How can one small protein cover a patch of greasy side chains while also satisfying the charges and exposed backbone groups around it? This site on the DUF4376 domain-containing protein from Laribacter hongkongensis presents all of these, spread over helices, strands and loops.

Target sequence: MSGNVFRVILDTRDGRLSRVISETPYLETIECPANVFESPHDYRFVNGQFIYIANDPENIRQIKADLLAMLPHWENSERAAGIKHAGQRWLTTPLALQDIRDVLLAGAVPNEQWATADCQIVPMTLPELQSLWQAITARGAQIYQRRLQMEQQIADMSREQLEAFVPGWPEGSM

Starting minibinder, 69 residues: MDIHKVVEELIEENPDLSEDDDEAVERVFRERFIKELLEERGEEAVYLTRKDEKLKRFALKFFRRRLRQ

This is the structural model for those sequences.
């Protein structure tokens, strides 16, 4: 009655499987059951068969390594995402942080004004910029501590937890 | 890939994009994510590794958060 209507990309070098994300007639694909299509990374194609590998120790180690490699991306994104302080939102991109450091080093805020994250020019005294910098560094410490916490959490997670995990703040925190 | 830069560019390029339009948000993001991967890899055809799928989920979550701000 029914046949296989799903296809996955096969890496013939090692039997790895993936779903297509862009169409090309030259990708090597094979027909597969729905369960393989839904979770191709849980299988390998070996000797004409789809072998379930999701709980293999090496696969679990690789999932952990992949998540750990994402944590610097999460950290960089959080640091650059801006900060709310004193009723305003401020840029915290690397260039914005360098501008703040330069002004604090110089000891004077040009024209006693500063741009908000949405490009509004507002009054800004040196003590107010110092207060903003203190908030920025406190948040940076929180971001770093959260990255370390996620590293510990990832080490202890089951495969099911690893599959669901996306780097981020704990629920009810922040 | 610089997630913050990509997200800010998407917002700038799509000023009418509403966070409530889930289909448009996912489509705009997915198209850009694929483009970024192809440029990084120098490949004409792409598949997502498990690492890529995790990165995509993280980056989309970040994009949705930024749209709400």
């Amino acid at each position: 009655m029914s046949g296989n209507v799903f296809r996955v990309i096969l890496d013939t070098r090692d039997g790895r499987l993936s779903r297509v994300i862009s169409e090309t007639p030259y990708l090597e694909t094979i027909e597969c059951p729905a369960n393989v299509f839904e979770s191709p990374h849980d299988y390998r194609f070996v000797n004409g068969q789809f072998i379930y590998i999701a709980n293999d120790p090496e696969n679990i180690r690789q999932i952990k390594a992949d998540l750990l490699a994402m944590l610097p991306h999460w950290e960089n994104s959080e640091r650059a995402a801006g900060i709310k302080h004193a009723g305003q939102r401020w840029l915290t991109t690397p260039l914005a942080l360098q501008d703040i450091r330069d002004v604090l080093l110089a000891g004077a805020v040009p024209n006693e004004q500063w741009a908000t994250a949405d490009c509004q020019i507002v009054p800004m005294t040196l003590p107010e910029l110092q207060s903003l910098w203190q908030a920025i560094t406190a948040r940076g410490a929180q971001i770093y501590q959260r990255r370390l916490q996620m590293e510990q959490q990832i080490a202890d997670m089951s495969r099911e937890q690893l599959e669901a995990f996306v780097p981020g703040w704990p629920e009810g925190s922040m | 890939m610089d997630i913050h830069k990509v997200v800010e560019e998407l917002i700038e390029e799509n000023p009418d994009l509403s966070e409530d339009d889930d289909e448009a948000v996912e489509r705009v993001f997915r198209e850009r994510f694929i483009k970024e991967l192809l440029e990084e890899r120098g490949e004409e055809a792409v598949y997502l590794t498990r690492k890529d799928e995790k990165l995509k989920r993280f980056a989309l979550k970040f994009f949705r958060r930024r749209l709400r701000q």

The binder lays its third helix across target M70, H73 and W74, while the preceding loop runs alongside target I21. All structures and outcomes here are computed, and none has been confirmed by experiment. Each mutant is compared with the baseline, the best design up to that point.

Problem: What happens with L48->R in the binder's loop, together with E53->L and L55->N in helix 3?

Solution: Predicted affinity decreases sharply. In the baseline, L48 rests against target I21, E53 hydrogen-bonds to target H41, and L55 grazes target M70. The mutant cannot be placed reliably on the target, so its contacts are unknown. Trading leucines for polar residues may be costly, but no single replacement can be blamed.

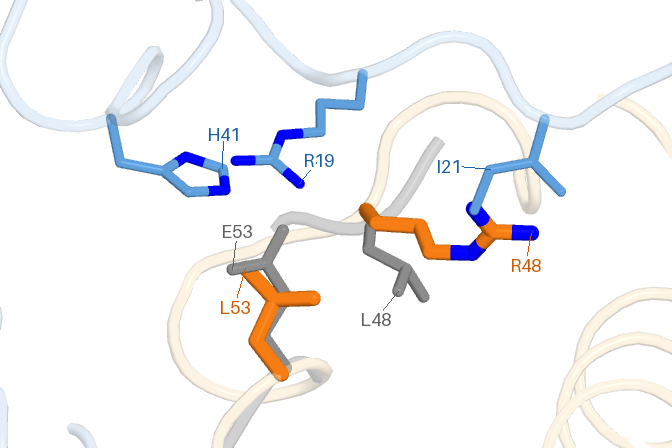
L48->R and E53->L near target R19, I21 and H41, with old side chains gray, new ones orange and target residues blue. Throughout, dashed lines are the polar contacts of just the one model drawn; the text goes by what most predictions agree on, which may be fewer bonds.

Problem: How does H4->V in helix 1 fare alongside E53->L and R65->A in helix 3?

Solution: This mutant ranks lower. V4 touches target N76 and A80 but lacks the histidine's hydrogen bond to the A80 backbone. L53 gives up the hydrogen bond to target H41, A65 loses the salt bridge to target E78, and the binder shifts. Together, the missing polar links plausibly explain the decline.

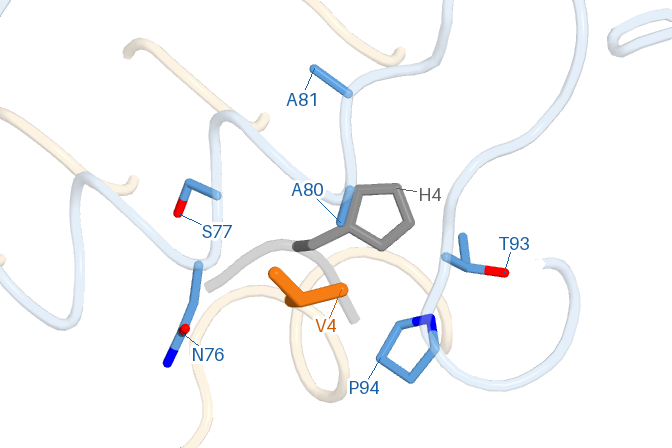
H4->V beside target N76, A80 and A81.

Problem: What does F58->Y do in helix 3?

Solution: Predicted affinity is essentially unchanged, and the baseline stays. F58 lies against target M70, H73 and W74. Tyrosine exchanges the target H73 contact for S77 and hydrogen-bonds to target E78. The new bond may only repay the cost of stripping water from the hydroxyl.

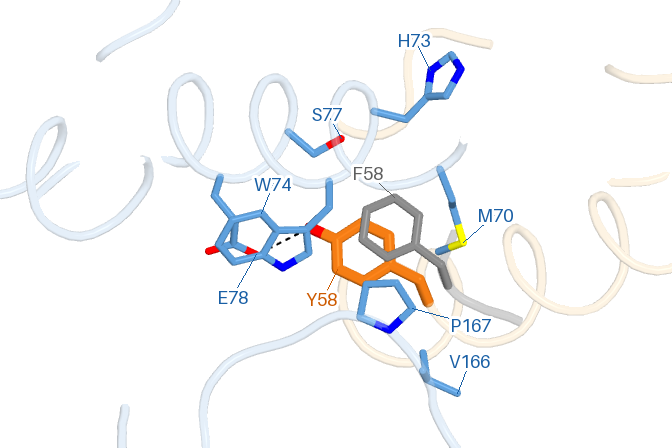
F58->Y among target M70, H73, W74, S77 and E78.

Problem: What follows from K54->L in helix 3?

Solution: The mutant is predicted to bind more tightly and becomes the baseline. Lysine touches target L67, M70 and E163 and hydrogen-bonds to the backbone of target L162, E163 and F165. Leucine forgoes those bonds and settles against target D66 and L67, while binder L55 gains contact with target M70 and binder K61 with target V166. This partly nonpolar spot apparently suits a hydrocarbon better than a charge.

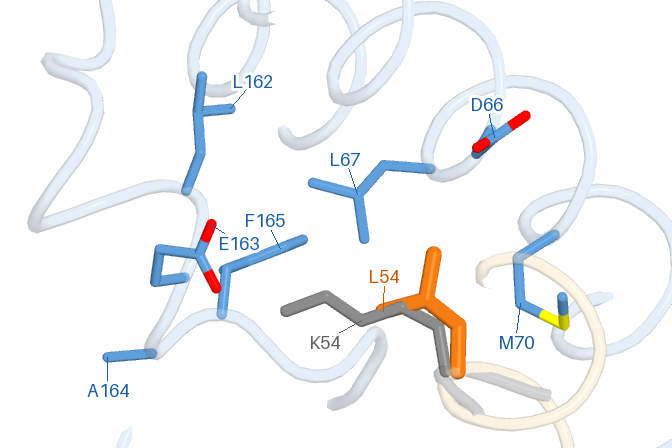
K54->L with target D66, L67, M70 and E163.

Problem: How does the design respond to R50->N in helix 3?

Solution: It scores far below the baseline. R50 contacts target H41 and I63, hydrogen-bonds to target N59 and the H41 backbone, and forms salt bridges with target D66 and E163. With asparagine, no dependable binding arrangement emerges. A short, neutral side chain probably cannot span this acidic region.

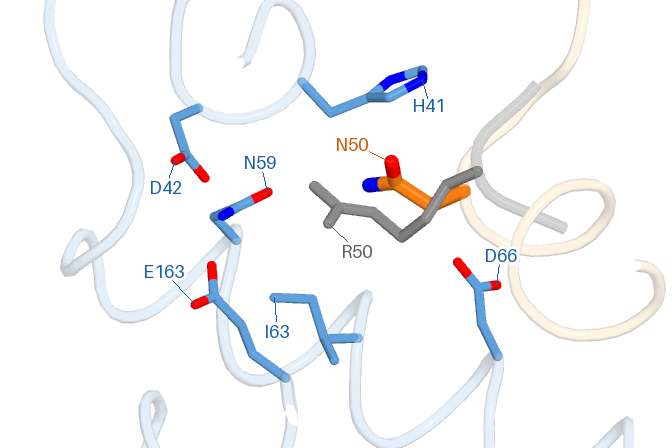
R50->N amid target H41, N59, D66 and E163.

Problem: What is the effect of A45->N in the loop?

Solution: The ranking hardly moves, so alanine remains. A45 only brushes target S22, and N45 only brushes target L27, which suggests a position at the fringe of the interface.

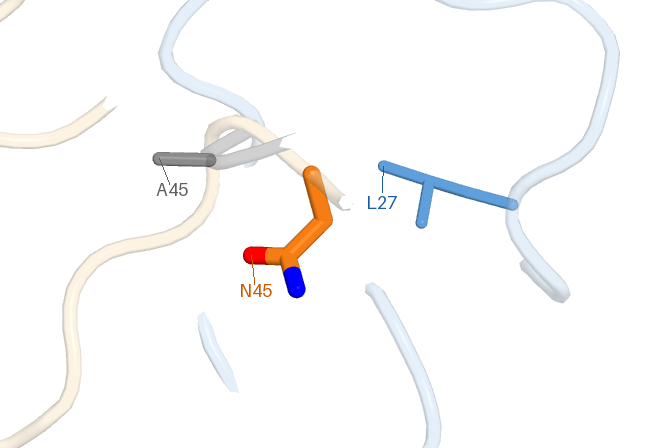
A45->N near target L27.

Problem: What comes of Y47->L and L48->S in the loop, plus L55->F in helix 3?

Solution: Predicted affinity decreases. L47 keeps contact with target I9 but trades target S18 for D11. S48 still meets target I21, though its backbone hydrogen bond moves from target H41 to S18. F55 reaches target H73 as well as M70. Elsewhere, binder R50 loses its bond to target N59, and binder L54 its contact with target D66. Smaller loop residues may cover the surface less well, though the replacements cannot be separated.

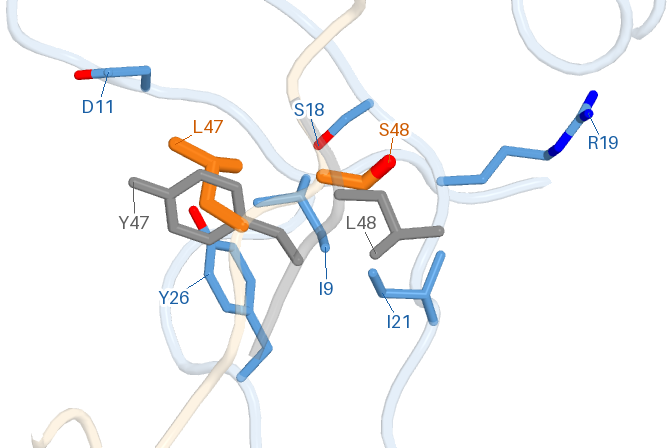
Y47->L and L48->S beside target I9, D11, S18 and I21.

Problem: Where does R68->M, at the end of helix 3, leave the design?

Solution: It ranks about level with the baseline and is not kept. Neither side chain makes lasting contact with the target, so the charge here seems to matter little.

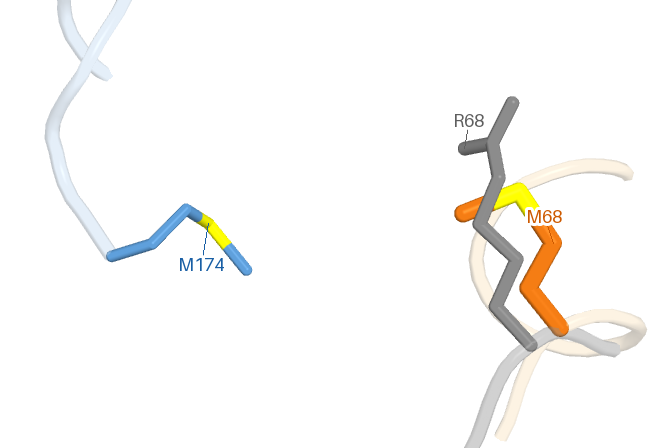
R68->M with target M174.

Problem: How do K51->V, K56->F and F62->Q act together in helix 3?

Solution: The mutant is predicted to bind much more weakly. V51 retains the lysine's contact with target D66, and F56 reaches target I21, where K56 has no steady partner. Q62 only skims target S77 and E78, whereas F62 sits against target S77 and A81. Binder H4 also loses its bond to target A80, and binder K61 its contact with target V166. The combination may unsettle how the helices sit.

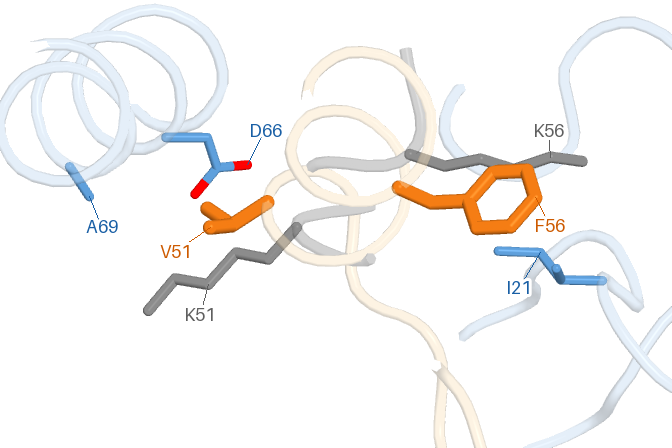
K51->V and K56->F with target I21, D66 and A69.

Problem: What about V46->S in the loop, with F58->L and F62->Q in helix 3?

Solution: Predicted affinity increases greatly, and all three replacements enter the baseline. S46 preserves the valine's backbone hydrogen bond with target I21 and adds contact with target T24. L58 keeps the phenylalanine's contacts with target H73 and W74 and also reaches target V166 and P167. Q62 replaces packing against target S77 and A81 with hydrogen bonds to S77 and E78. Binder I3 now meets target H73 and S77, and binder L48 pairs its backbone with target R19.

No replacement earns the credit alone. F62->Q also appears in the previous mutant, so its value may depend on neighbors that position the amide for bonding.

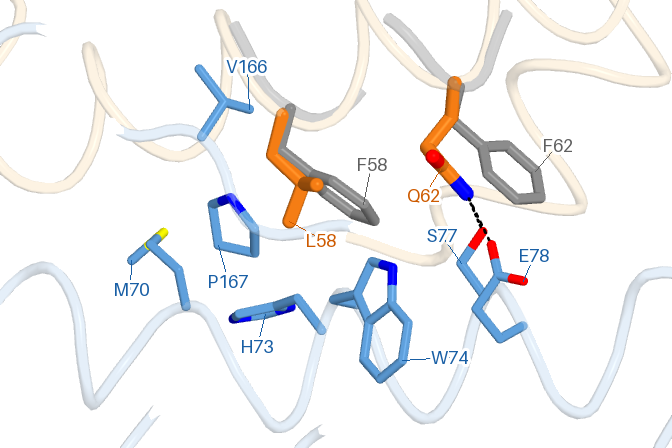
F58->L and F62->Q among target H73, W74, S77, E78, V166 and P167.

Problem: What results from I3->M in helix 1, with E53->T and R57->Y in helix 3?

Solution: The design ranks far worse. M3 keeps the isoleucine's contact with target H73 but loses target S77, and position 53 stays only loosely engaged with target H41. Y57 still touches target V166 but lacks the arginine's hydrogen bond to the target E163 backbone. Binder H4 loses its bond to target A80 too, so several losses probably add up.

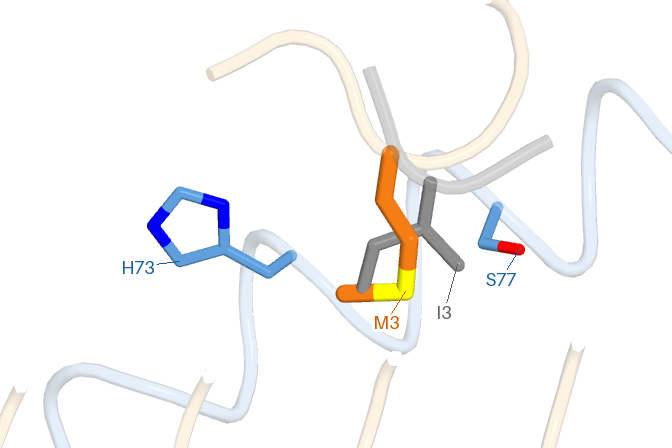
I3->M beside target H73 and S77.

Problem: How does L55->A in helix 3 compare?

Solution: It scores below the baseline. Leucine spans target M70 and H73, while alanine reaches only M70. Binder R50 regains a salt bridge to target E163, but binder R66 approaches the like-charged target R89. The lost nonpolar coverage is a likely cause.

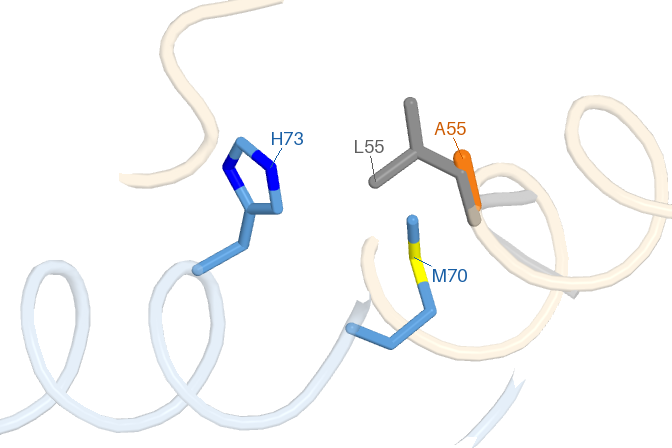
L55->A next to target M70 and H73.

Problem: What does R50->K do in helix 3?

Solution: Predicted affinity holds roughly steady, and arginine stays. Lysine loses the arginine's contacts with target N59, I63 and D66, but remains against target H41 and forms a salt bridge with target E163. Set beside the asparagine result, this suggests that a long, positive side chain matters more than its exact partners.

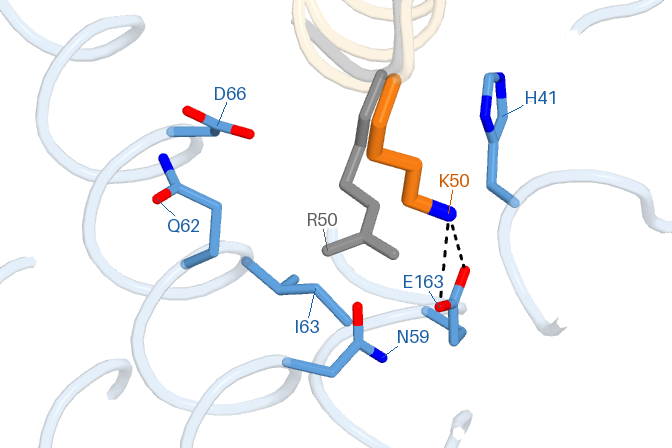
R50->K amid target H41, N59, I63, D66 and E163.

Problem: What happens with L37->F in helix 2, plus K51->R and L58->R in helix 3?

Solution: This mutant ranks far lower. In the baseline, L37 has no lasting target contact, K51 lies against target D66 and M70, and L58 nestles among target H73, W74, V166 and P167. The mutant yields no trustworthy placement. Burying a charge at position 58 is a reasonable suspect, although it is not tested alone.

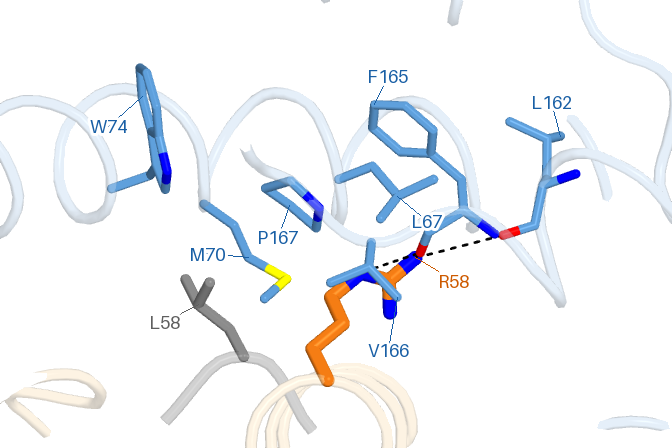
L58->R among target M70, W74, V166 and P167.

Problem: What is the effect of H4->Y in helix 1?

Solution: The two designs rank about equally, and histidine is retained. Tyrosine loses the hydrogen bond to the target A80 backbone, keeps contact with target A80 and A81, and adds target T93. The extra packing may offset the missing bond.

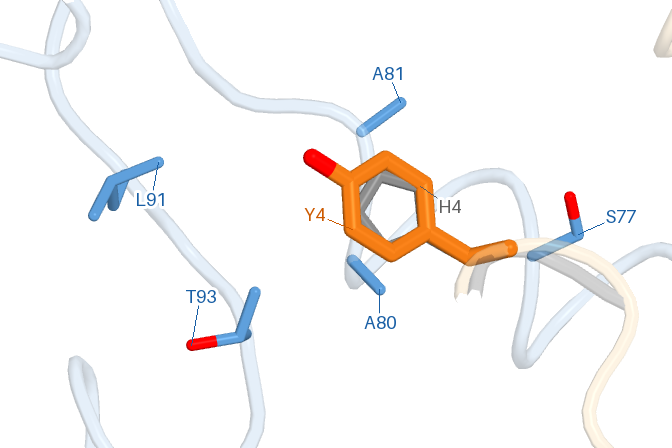
H4->Y beside target A80, A81 and T93.

Problem: How do H4->W in helix 1, S46->Y in the loop and R57->L in helix 3 fare?

Solution: Weaker binding is predicted. W4 touches target A80, T93 and P94 but lacks the histidine's hydrogen bond. Y46 keeps the serine's contacts with target I21 and T24, though binder L48 loses its backbone pairing with target R19. L57 drops the bond to target E163 and scarcely reaches target V166. Both mutants lacking R57 rank lower, hinting at its importance without isolating it.

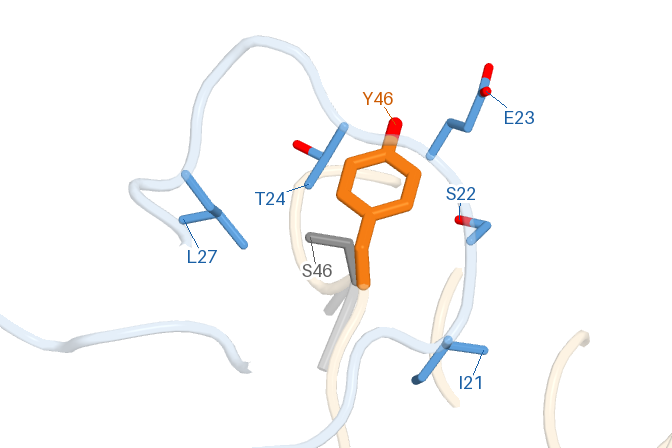
S46->Y near target I21, T24 and L27.

The best design overall carries V46->S, K54->L, F58->L and F62->Q. It ranks far above the start, and its interface is predicted with confidence.

Final sequence: MDIHKVVEELIEENPDLSEDDDEAVERVFRERFIKELLEERGEEASYLTRKDELLKRLALKQFRRRLRQ

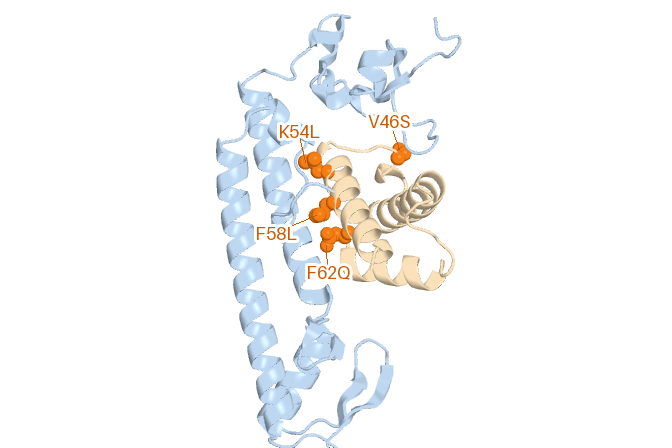
The final complex, with the target pale blue, the binder pale orange and side chains that differ from the start as orange spheres.

Against this target, the predictions favor a nonpolar center on binder helix 3, with leucines at 54, 55 and 58 covering target L67, M70, H73, W74 and V166. Around it they favor polar side chains: arginine or lysine at 50 near target H41 and, on evidence from combined replacements only, R57 for the target E163 backbone, Q62 for target S77 and E78, and R65 for target E78. The preferred loop pairs its backbone with target R19 and I21, while Y47 and L48 cover target I9 and I21. On helix 1, I3 meets target H73, and position 4 accepts histidine or tyrosine.

Binder positions 45 and 68 tolerate the replacements tried. The predictions argue against a short, neutral residue at 50, lysine at 54 and alanine at 55, and more tentatively against a charge at 58 or the removal of several polar links at once.